Client: The target is the PDZ domain of Caenorhabditis elegans Syntrophin-1: TVRVVKYDGNGLGISIKGGRDNNMPIVISKIFKGMAADQAGELFLDDVIISVNGENLLDASHEEAVRALKRAGRVVDLQVQYRR

The starting antibody Fv, numbered sequentially along each chain, is: VH: QVQLQESGPGLVKPSQTLSLTCSFSGFSFSTDYYAVGWIRQPSGKGLEWLAHIDDDGITFYNPSLKSRLTISKDTSKNQVSLKITSVTAADTAVYFCARNLAKTEYFDSWGQGTLVTVSS VL: DIQMTQSTSSLSASVGDRVTITCRASQSISSNLNWYQQKPGKAVKLLIYWASYLQSGVPSRFSGSGSGTDYTLTISSLQQEDFATYFCQQEVSHPLTFGQGTKLEIK

Backbone model:
Amino acid sequence: TVRVVKYDGNGLGISIKGGRDNNMPIVISKIFKGMAADQAGELFLDDVIISVNGENLLDASHEEAVRALKRAGRVVDLQVQYRR
Amino acid sequence: QVQLQESGPGLVKPSQTLSLTCSFSGFSFSTDYYAVGWIRQPSGKGLEWLAHIDDDGITFYNPSLKSRLTISKDTSKNQVSLKITSVTAADTAVYFCARNLAKTEYFDSWGQGTLVTVSS
Amino acid sequence: DIQMTQSTSSLSASVGDRVTITCRASQSISSNLNWYQQKPGKAVKLLIYWASYLQSGVPSRFSGSGSGTDYTLTISSLQQEDFATYFCQQEVSHPLTFGQGTKLEIK
Repeated sequence: TVRVVKYDGNGLGISIKGGRDNNMPIVISKIFKGMAADQAGELFLDDVIISVNGENLLDASHEEAVRALKRAGRVVDLQVQYRR
Repeated sequence: QVQLQESGPGLVKPSQTLSLTCSFSGFSFSTDYYAVGWIRQPSGKGLEWLAHIDDDGITFYNPSLKSRLTISKDTSKNQVSLKITSVTAADTAVYFCARNLAKTEYFDSWGQGTLVTVSS
Repeated sequence: DIQMTQSTSSLSASVGDRVTITCRASQSISSNLNWYQQKPGKAVKLLIYWASYLQSGVPSRFSGSGSGTDYTLTISSLQQEDFATYFCQQEVSHPLTFGQGTKLEIK
């Protein structure tokens, strides 16, 4: 589990791709330099996001994953599987 | 049905500020997780991404132009605006607004574009 | 900045032909590559996202492939309405960048 804390005026700072509707797990496709996820230093491109604040994303559609990330609030606990 | 429409001045004199407005329908920042932004195309040339703003008001700018760009939104009017300061002939282009789903950066809906000419 | 190169600026073809348009990134973009179609006076249309996924409403004759730095857009049987300019775009880093375009013309 990786904890990322957003700070004033900044979002989480990642983009994602995939989802059930694409027959693909939810993976990190971009980490924006200088934003919260980058500053945490524990997230990497192509990491699979398993859950967001305990909400499982393994069978989530792309839109469901976006909603989960957007509603996660200021403290975001990401369970990830690092790329191999 | 998603629609985006650009509105701009047509002609702007050098050194002035170019102001553009994108009016959209079929989605809303208050209920949907999208960003809306601007991409331009000088005559006979490629596409250049300028900026976009998401539903939370987080802004993203092309670093090479950031000092001259300001993007903003008006959620109640379903509008996104772009200002470009200190324009030159190099800013003459067709300006497109386009949207992307939050947490992605492919542009799934575009307006038809509006031509802006910078000329004395 | 990641440069996107479409080495062919113009391509001539006939209706019914199989057409392949290529795009090369200056560094690996891990399939974070999108394809667009542009016709004069019309809104730009998204065709393919994430290298190989077909946008809703786009005919199945369009397909995308590639990985790393090298990507292709394929039209399996060219139709009259497919004569247009095609752009690739990377979404792995800012600034978002587009290829210069490949104009597909009637032979």

Consultant: Every structure, gain, loss and neutral effect here is a computational estimate, not a measurement.

Client: Would the VL N32H variant be preferred over the starting design for engaging the target?

Consultant: No, the start is predicted to bind better and remains the parent. VL Asn32 hydrogen-bonds to target Lys17, and the variant cannot be placed reliably. A bulkier ring may be unable to reproduce the amide's bond.

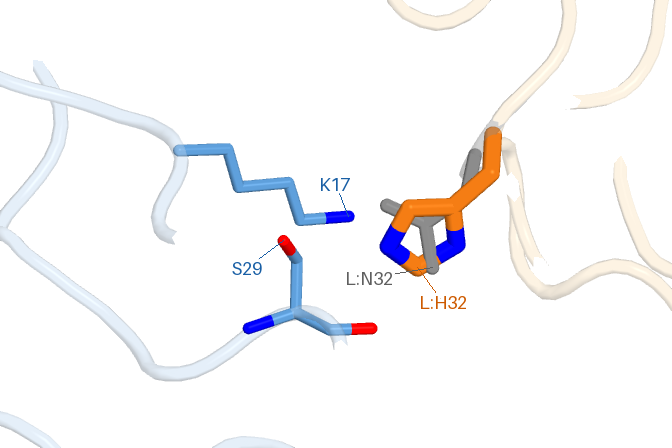
VL N32H near target Lys17 and Ser29, with the old side chain gray, the new one orange and target residues blue. Throughout, dashed lines are the polar contacts of just the one model drawn; the text counts only contacts that most of the models share.

Client: Rate VH D54G/K103R as positive, negative or null for affinity.

Consultant: Negative, by prediction. VH Asp54 forms a salt bridge with target Lys70, while VH Lys103 bonds backbone to backbone with target Ile16 and rests against Val66. Glycine removes a complementary charge, but the variant's geometry is uncertain and either substitution could be responsible.

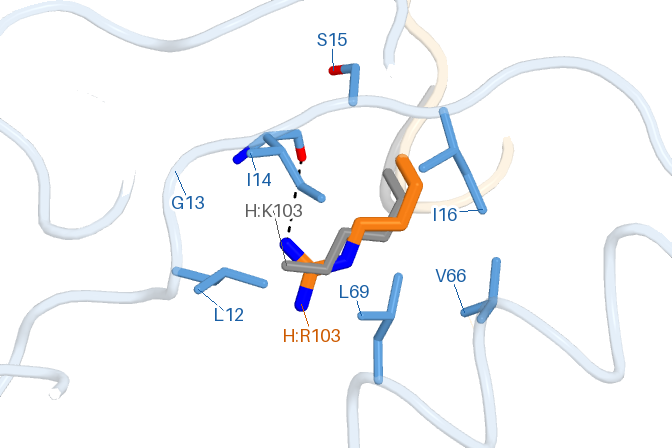
VH K103R among target Ile14, Ile16, Val66 and Leu69.

Client: In what direction, if any, would VL S30R/V92L move binding?

Consultant: Upward in the model, so this becomes the parent. VL Arg30 keeps serine's backbone hydrogen bond to target Lys17, adding contact with Leu45 and a salt bridge to Asp46. VL Leu92, like valine, only grazes target Ser29, Lys30 and Leu45. Arginine's reach and charge offer a plausible explanation, though the two substitutions are not separated.

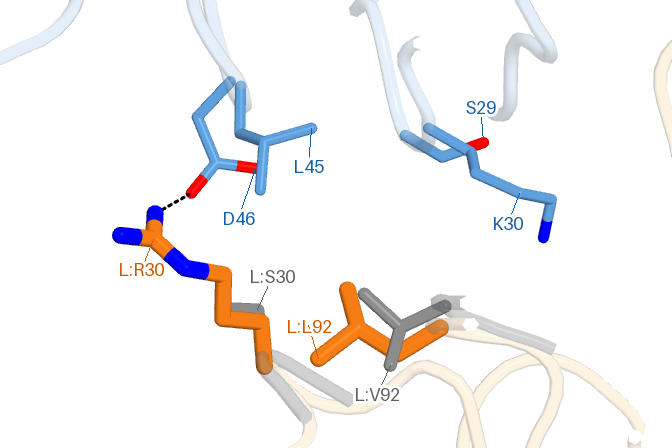
VL S30R/V92L beside target Ser29, Lys30, Leu45 and Asp46.

Client: Any binding benefit from VH E105D/VL R30S?

Consultant: None. It's a large predicted liability, with no dependable bound structure. VH Glu105 lies against target Lys30 in a salt bridge that the shorter aspartate may struggle to make. Serine at VL 30 gives up the charge that pairs with target Asp46, so two ion pairs may suffer together.

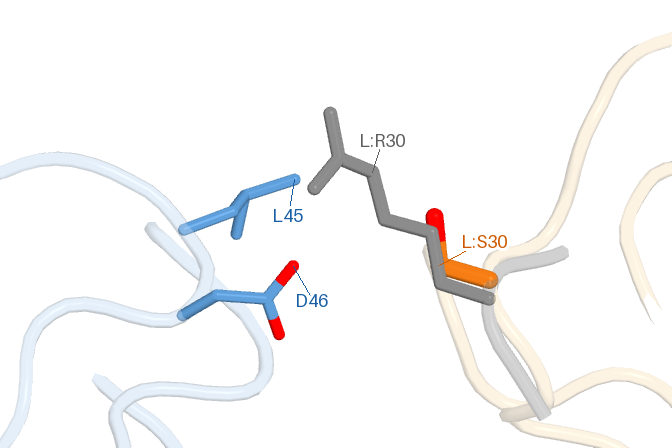
VL R30S beside target Leu45 and Asp46.

Client: Does VH D54N/VL R30N impair binding?

Consultant: Yes, predicted binding is impaired. VH Asn54 loses the salt bridge to target Lys70 and finds no stable partner. VL Asn30 retains the backbone bond to target Lys17, but loses Leu45 and meets Asp46 with only a hydrogen bond. VL Trp50 also loses contact with target Gly18. Neutral amides seem poor replacements for this pair of charges.

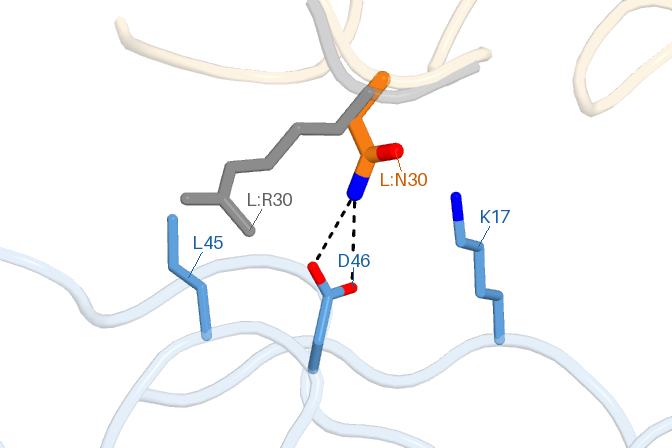
VL R30N with target Lys17, Leu45 and Asp46.

Client: Would VH Y33Q/VL W50Q make the binder better?

Consultant: Probably not; the prediction is far worse. VH Tyr33 lies against target Arg67 and Lys70, while VL Trp50 covers target Lys17, Gly18, Asn22 and His62. The variant's placement is unresolved, but glutamines presumably cannot supply the broad surfaces of those rings.

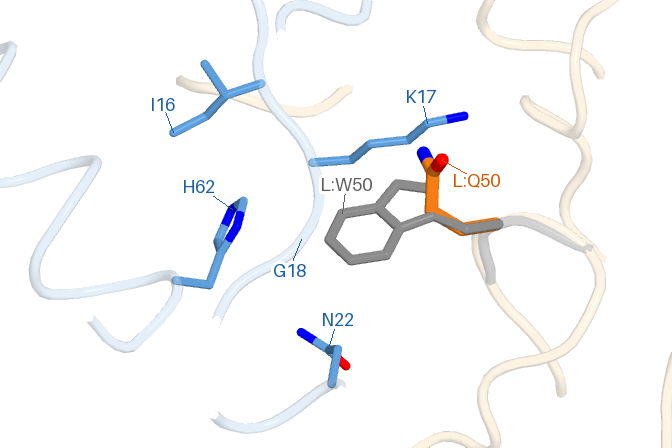
VL W50Q overlaid on the parent's pose, near target Lys17, Gly18, Asn22 and His62.

Client: Would VH Y33D/L101S be preferred over the parent?

Consultant: No, the parent is expected to bind far better. The variant removes the VH Tyr33 ring from the target helix and shrinks VH Leu101, which only brushes target His62 and Val66. Lost packing is a reasonable guess, though no trustworthy structure supports it.

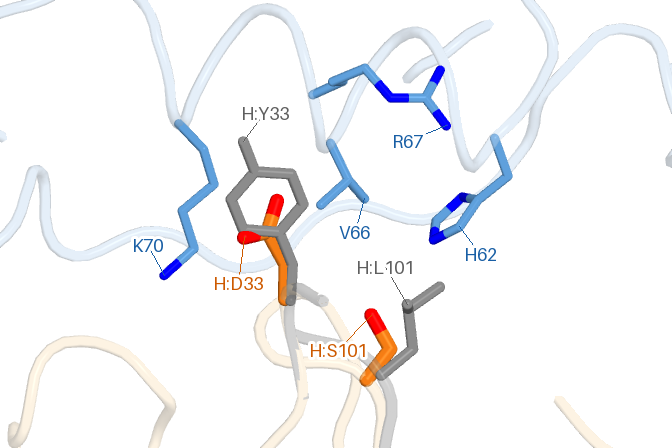
VH Y33D/L101S overlaid on the parent's pose, beside target His62, Val66, Arg67 and Lys70.

Client: How would you rate VH A102D/VL N32H for affinity?

Consultant: Strongly negative in the prediction, with no settled pose. Histidine again replaces the VL asparagine that bonds to target Lys17. VH Ala102 lightly touches target Val66 and Lys70, and an acid beside that valine may add a penalty. However, the milder loss from VL N32H alone comes from a different parent.

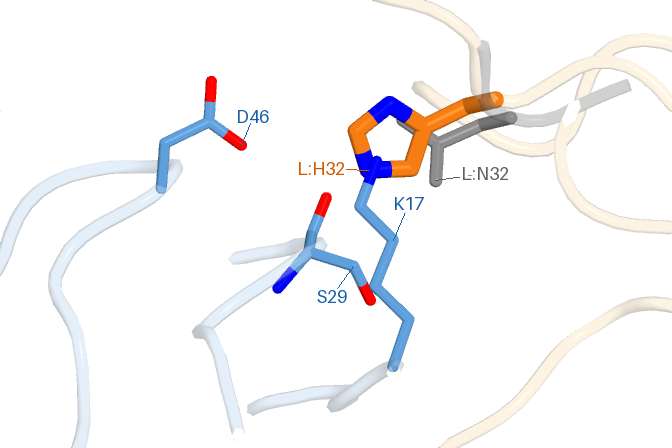
VL N32H near target Lys17, Ser29 and Asp46.

Client: Which way, if any, would VH L101T/VL W50D move binding?

Consultant: Sharply downward, as computed. VH Leu101 has only marginal contact with the target helix, whereas VL Trp50 spreads across target Lys17, Gly18, Asn22 and His62. Trading that ring for a small acid may be the larger cost, but the substitutions come together and the resulting pose is uncertain.

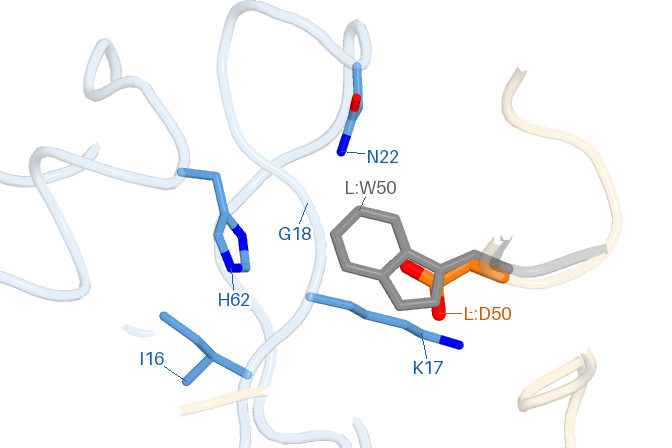
VL W50D among target Lys17, Gly18, Asn22 and His62.

Client: Any binding benefit from VL E91W?

Consultant: None. It's a major predicted liability. VL Glu91 makes a backbone hydrogen bond to target Lys30, and the variant has no convincing bound arrangement. Tryptophan may crowd the site, and it removes a negative charge near that lysine.

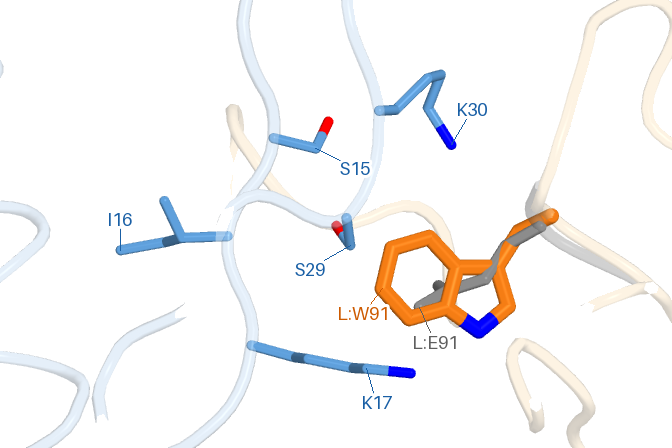
VL E91W overlaid on the parent's pose, near target Ser15, Lys17, Ser29 and Lys30.

Client: Does VH K103F impair binding?

Consultant: No, it greatly improves predicted binding and becomes the parent. VH Lys103, in CDR-H3, touches target Ile16 and Val66. Phenylalanine keeps both contacts and the backbone bond to Ile16, and also reaches target Ile14, Leu69 and Lys70. This largely hydrophobic groove between strand and helix probably suits a nonpolar ring better than a charged chain. Elsewhere, VH Ile58 gains contact with target Asn10.

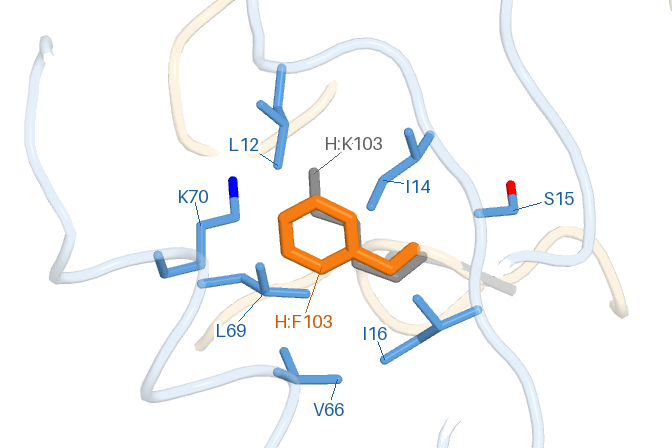
VH K103F among target Ile14, Ile16, Val66, Leu69 and Lys70.

Client: Would VH A35G/VL H94D make the binder better?

Consultant: Probably, yes; it is predicted to improve, and both substitutions carry forward. VL Asp94 keeps histidine's contact with target Phe32 and adds a salt bridge to Lys30. VH Glu105 gains a hydrogen bond to target Ser15 while leaving Phe32. VH 35 has no persistent target contact before or after. The new ion pair may explain the gain, though glycine could contribute indirectly.

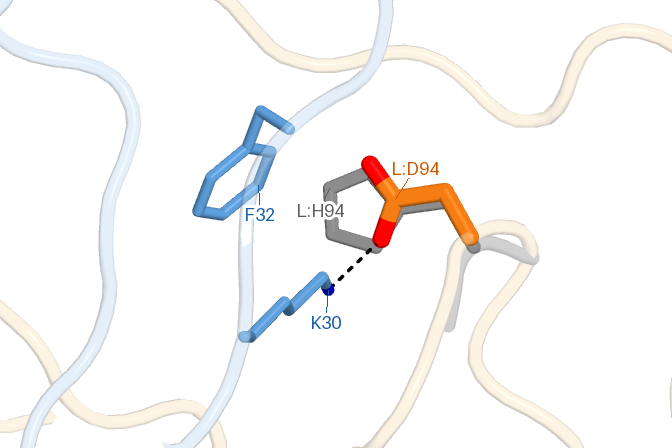
VL H94D beside target Lys30 and Phe32.

Client: Would VH I58V/VL Y49R be preferred over the parent?

Consultant: No; neither is predicted to bind better, so the parent stays. The smaller VH Val58 keeps target Gly11 but loses Asn10. VL Arg49 hydrogen-bonds to target Asn22 as tyrosine does, although VL Tyr53 loses its bond to that residue's backbone. New contacts from VH Phe103 to target Leu12 and VH Glu105 to target Phe32 may compensate.

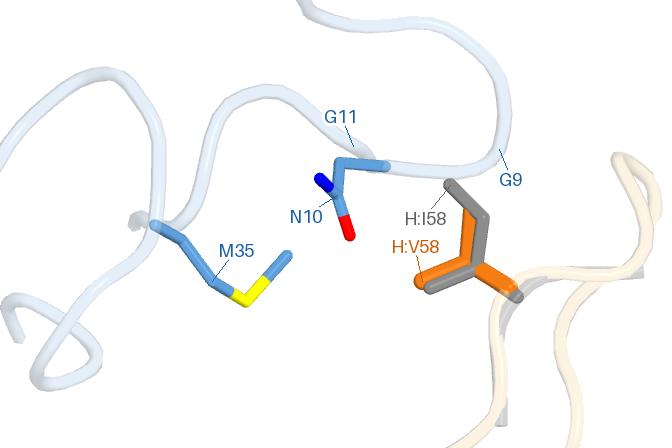
VH I58V near target Gly9, Asn10, Gly11 and Met35.

Client: Rate VL E91D as positive, negative or null.

Consultant: Null is the expectation, and it is not kept. VL Glu91 only skims target Lys30 in this parent, as does aspartate, so shortening the acid appears tolerable. VH Glu105 trades its bond to target Ser15 for packing against Lys30 and Phe32, while VL Asp94 loses contact with that phenylalanine.

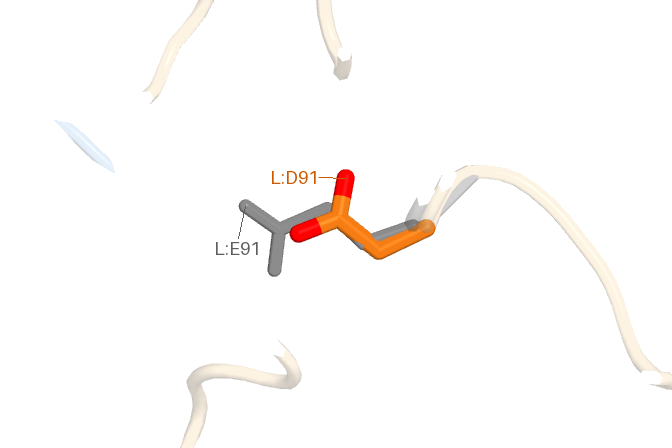
VL E91D, with no target residue close enough to be drawn.

Client: In what direction, if any, would VH Y33W/VL S93G move binding?

Consultant: No direction; computed binding stays about level, and the parent stands. VH Trp33 covers target Val66, Arg67 and Lys70 just as tyrosine does, suggesting either ring serves. VL Gly93 turns serine's glancing contact with target Lys30 into a backbone hydrogen bond. VH Glu105 and VL Asp94 shift contacts as in the previous variant.

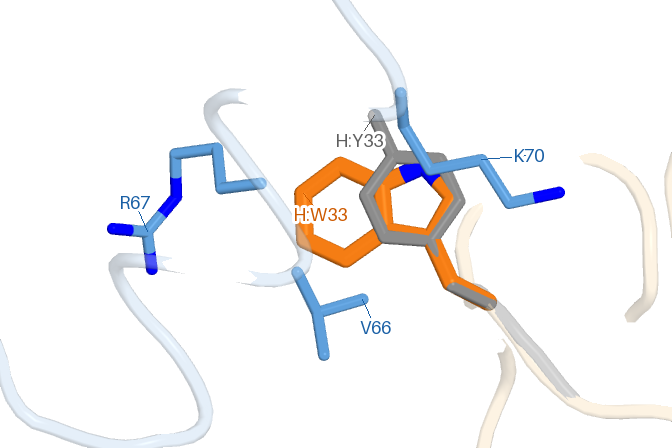
VH Y33W against target Val66, Arg67 and Lys70.

Client: Which design ranks highest overall?

Consultant: The one carrying VH A35G/K103F and VL S30R/V92L/H94D, predicted to bind far better than the start, with a confidently modelled interface: VH: QVQLQESGPGLVKPSQTLSLTCSFSGFSFSTDYYGVGWIRQPSGKGLEWLAHIDDDGITFYNPSLKSRLTISKDTSKNQVSLKITSVTAADTAVYFCARNLAFTEYFDSWGQGTLVTVSS VL: DIQMTQSTSSLSASVGDRVTITCRASQSIRSNLNWYQQKPGKAVKLLIYWASYLQSGVPSRFSGSGSGTDYTLTISSLQQEDFATYFCQQELSDPLTFGQGTKLEIK

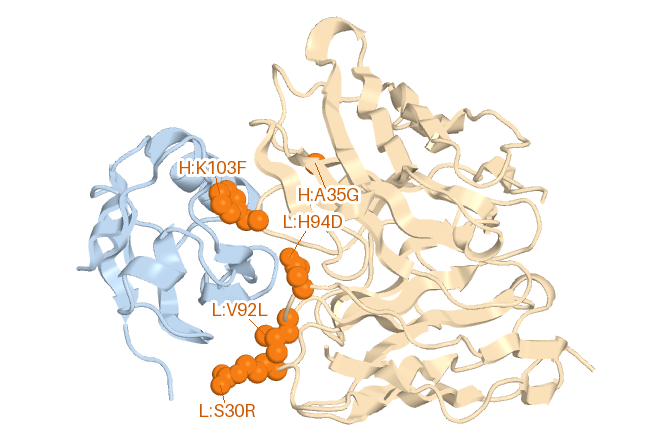
The final complex, with the target pale blue, the binder pale orange and side chains that differ from the start as orange spheres.

Client: What does this target want from a binder?

Consultant: The predictions most clearly favor phenylalanine at VH 103, filling the hydrophobic groove while its backbone pairs with target Ile16. Around it they favor complementary charges: VH Asp54, Asp55 and Asp56 at target Lys70, VH Glu105 and VL Asp94 at target Lys30, and VL Arg30 at target Asp46. They also favor aromatic rings at VH 33 and VL 50, and asparagine at VL 32 for target Lys17.

They disfavor replacing those rings with small polar residues, neutralizing or shortening the salt-bridging side chains, and placing histidine at VL 32 or tryptophan at VL 91. VH 58, VL 49 and VL 93 look more tolerant. Much of this rests on paired substitutions, so most preferences at individual positions remain inferences.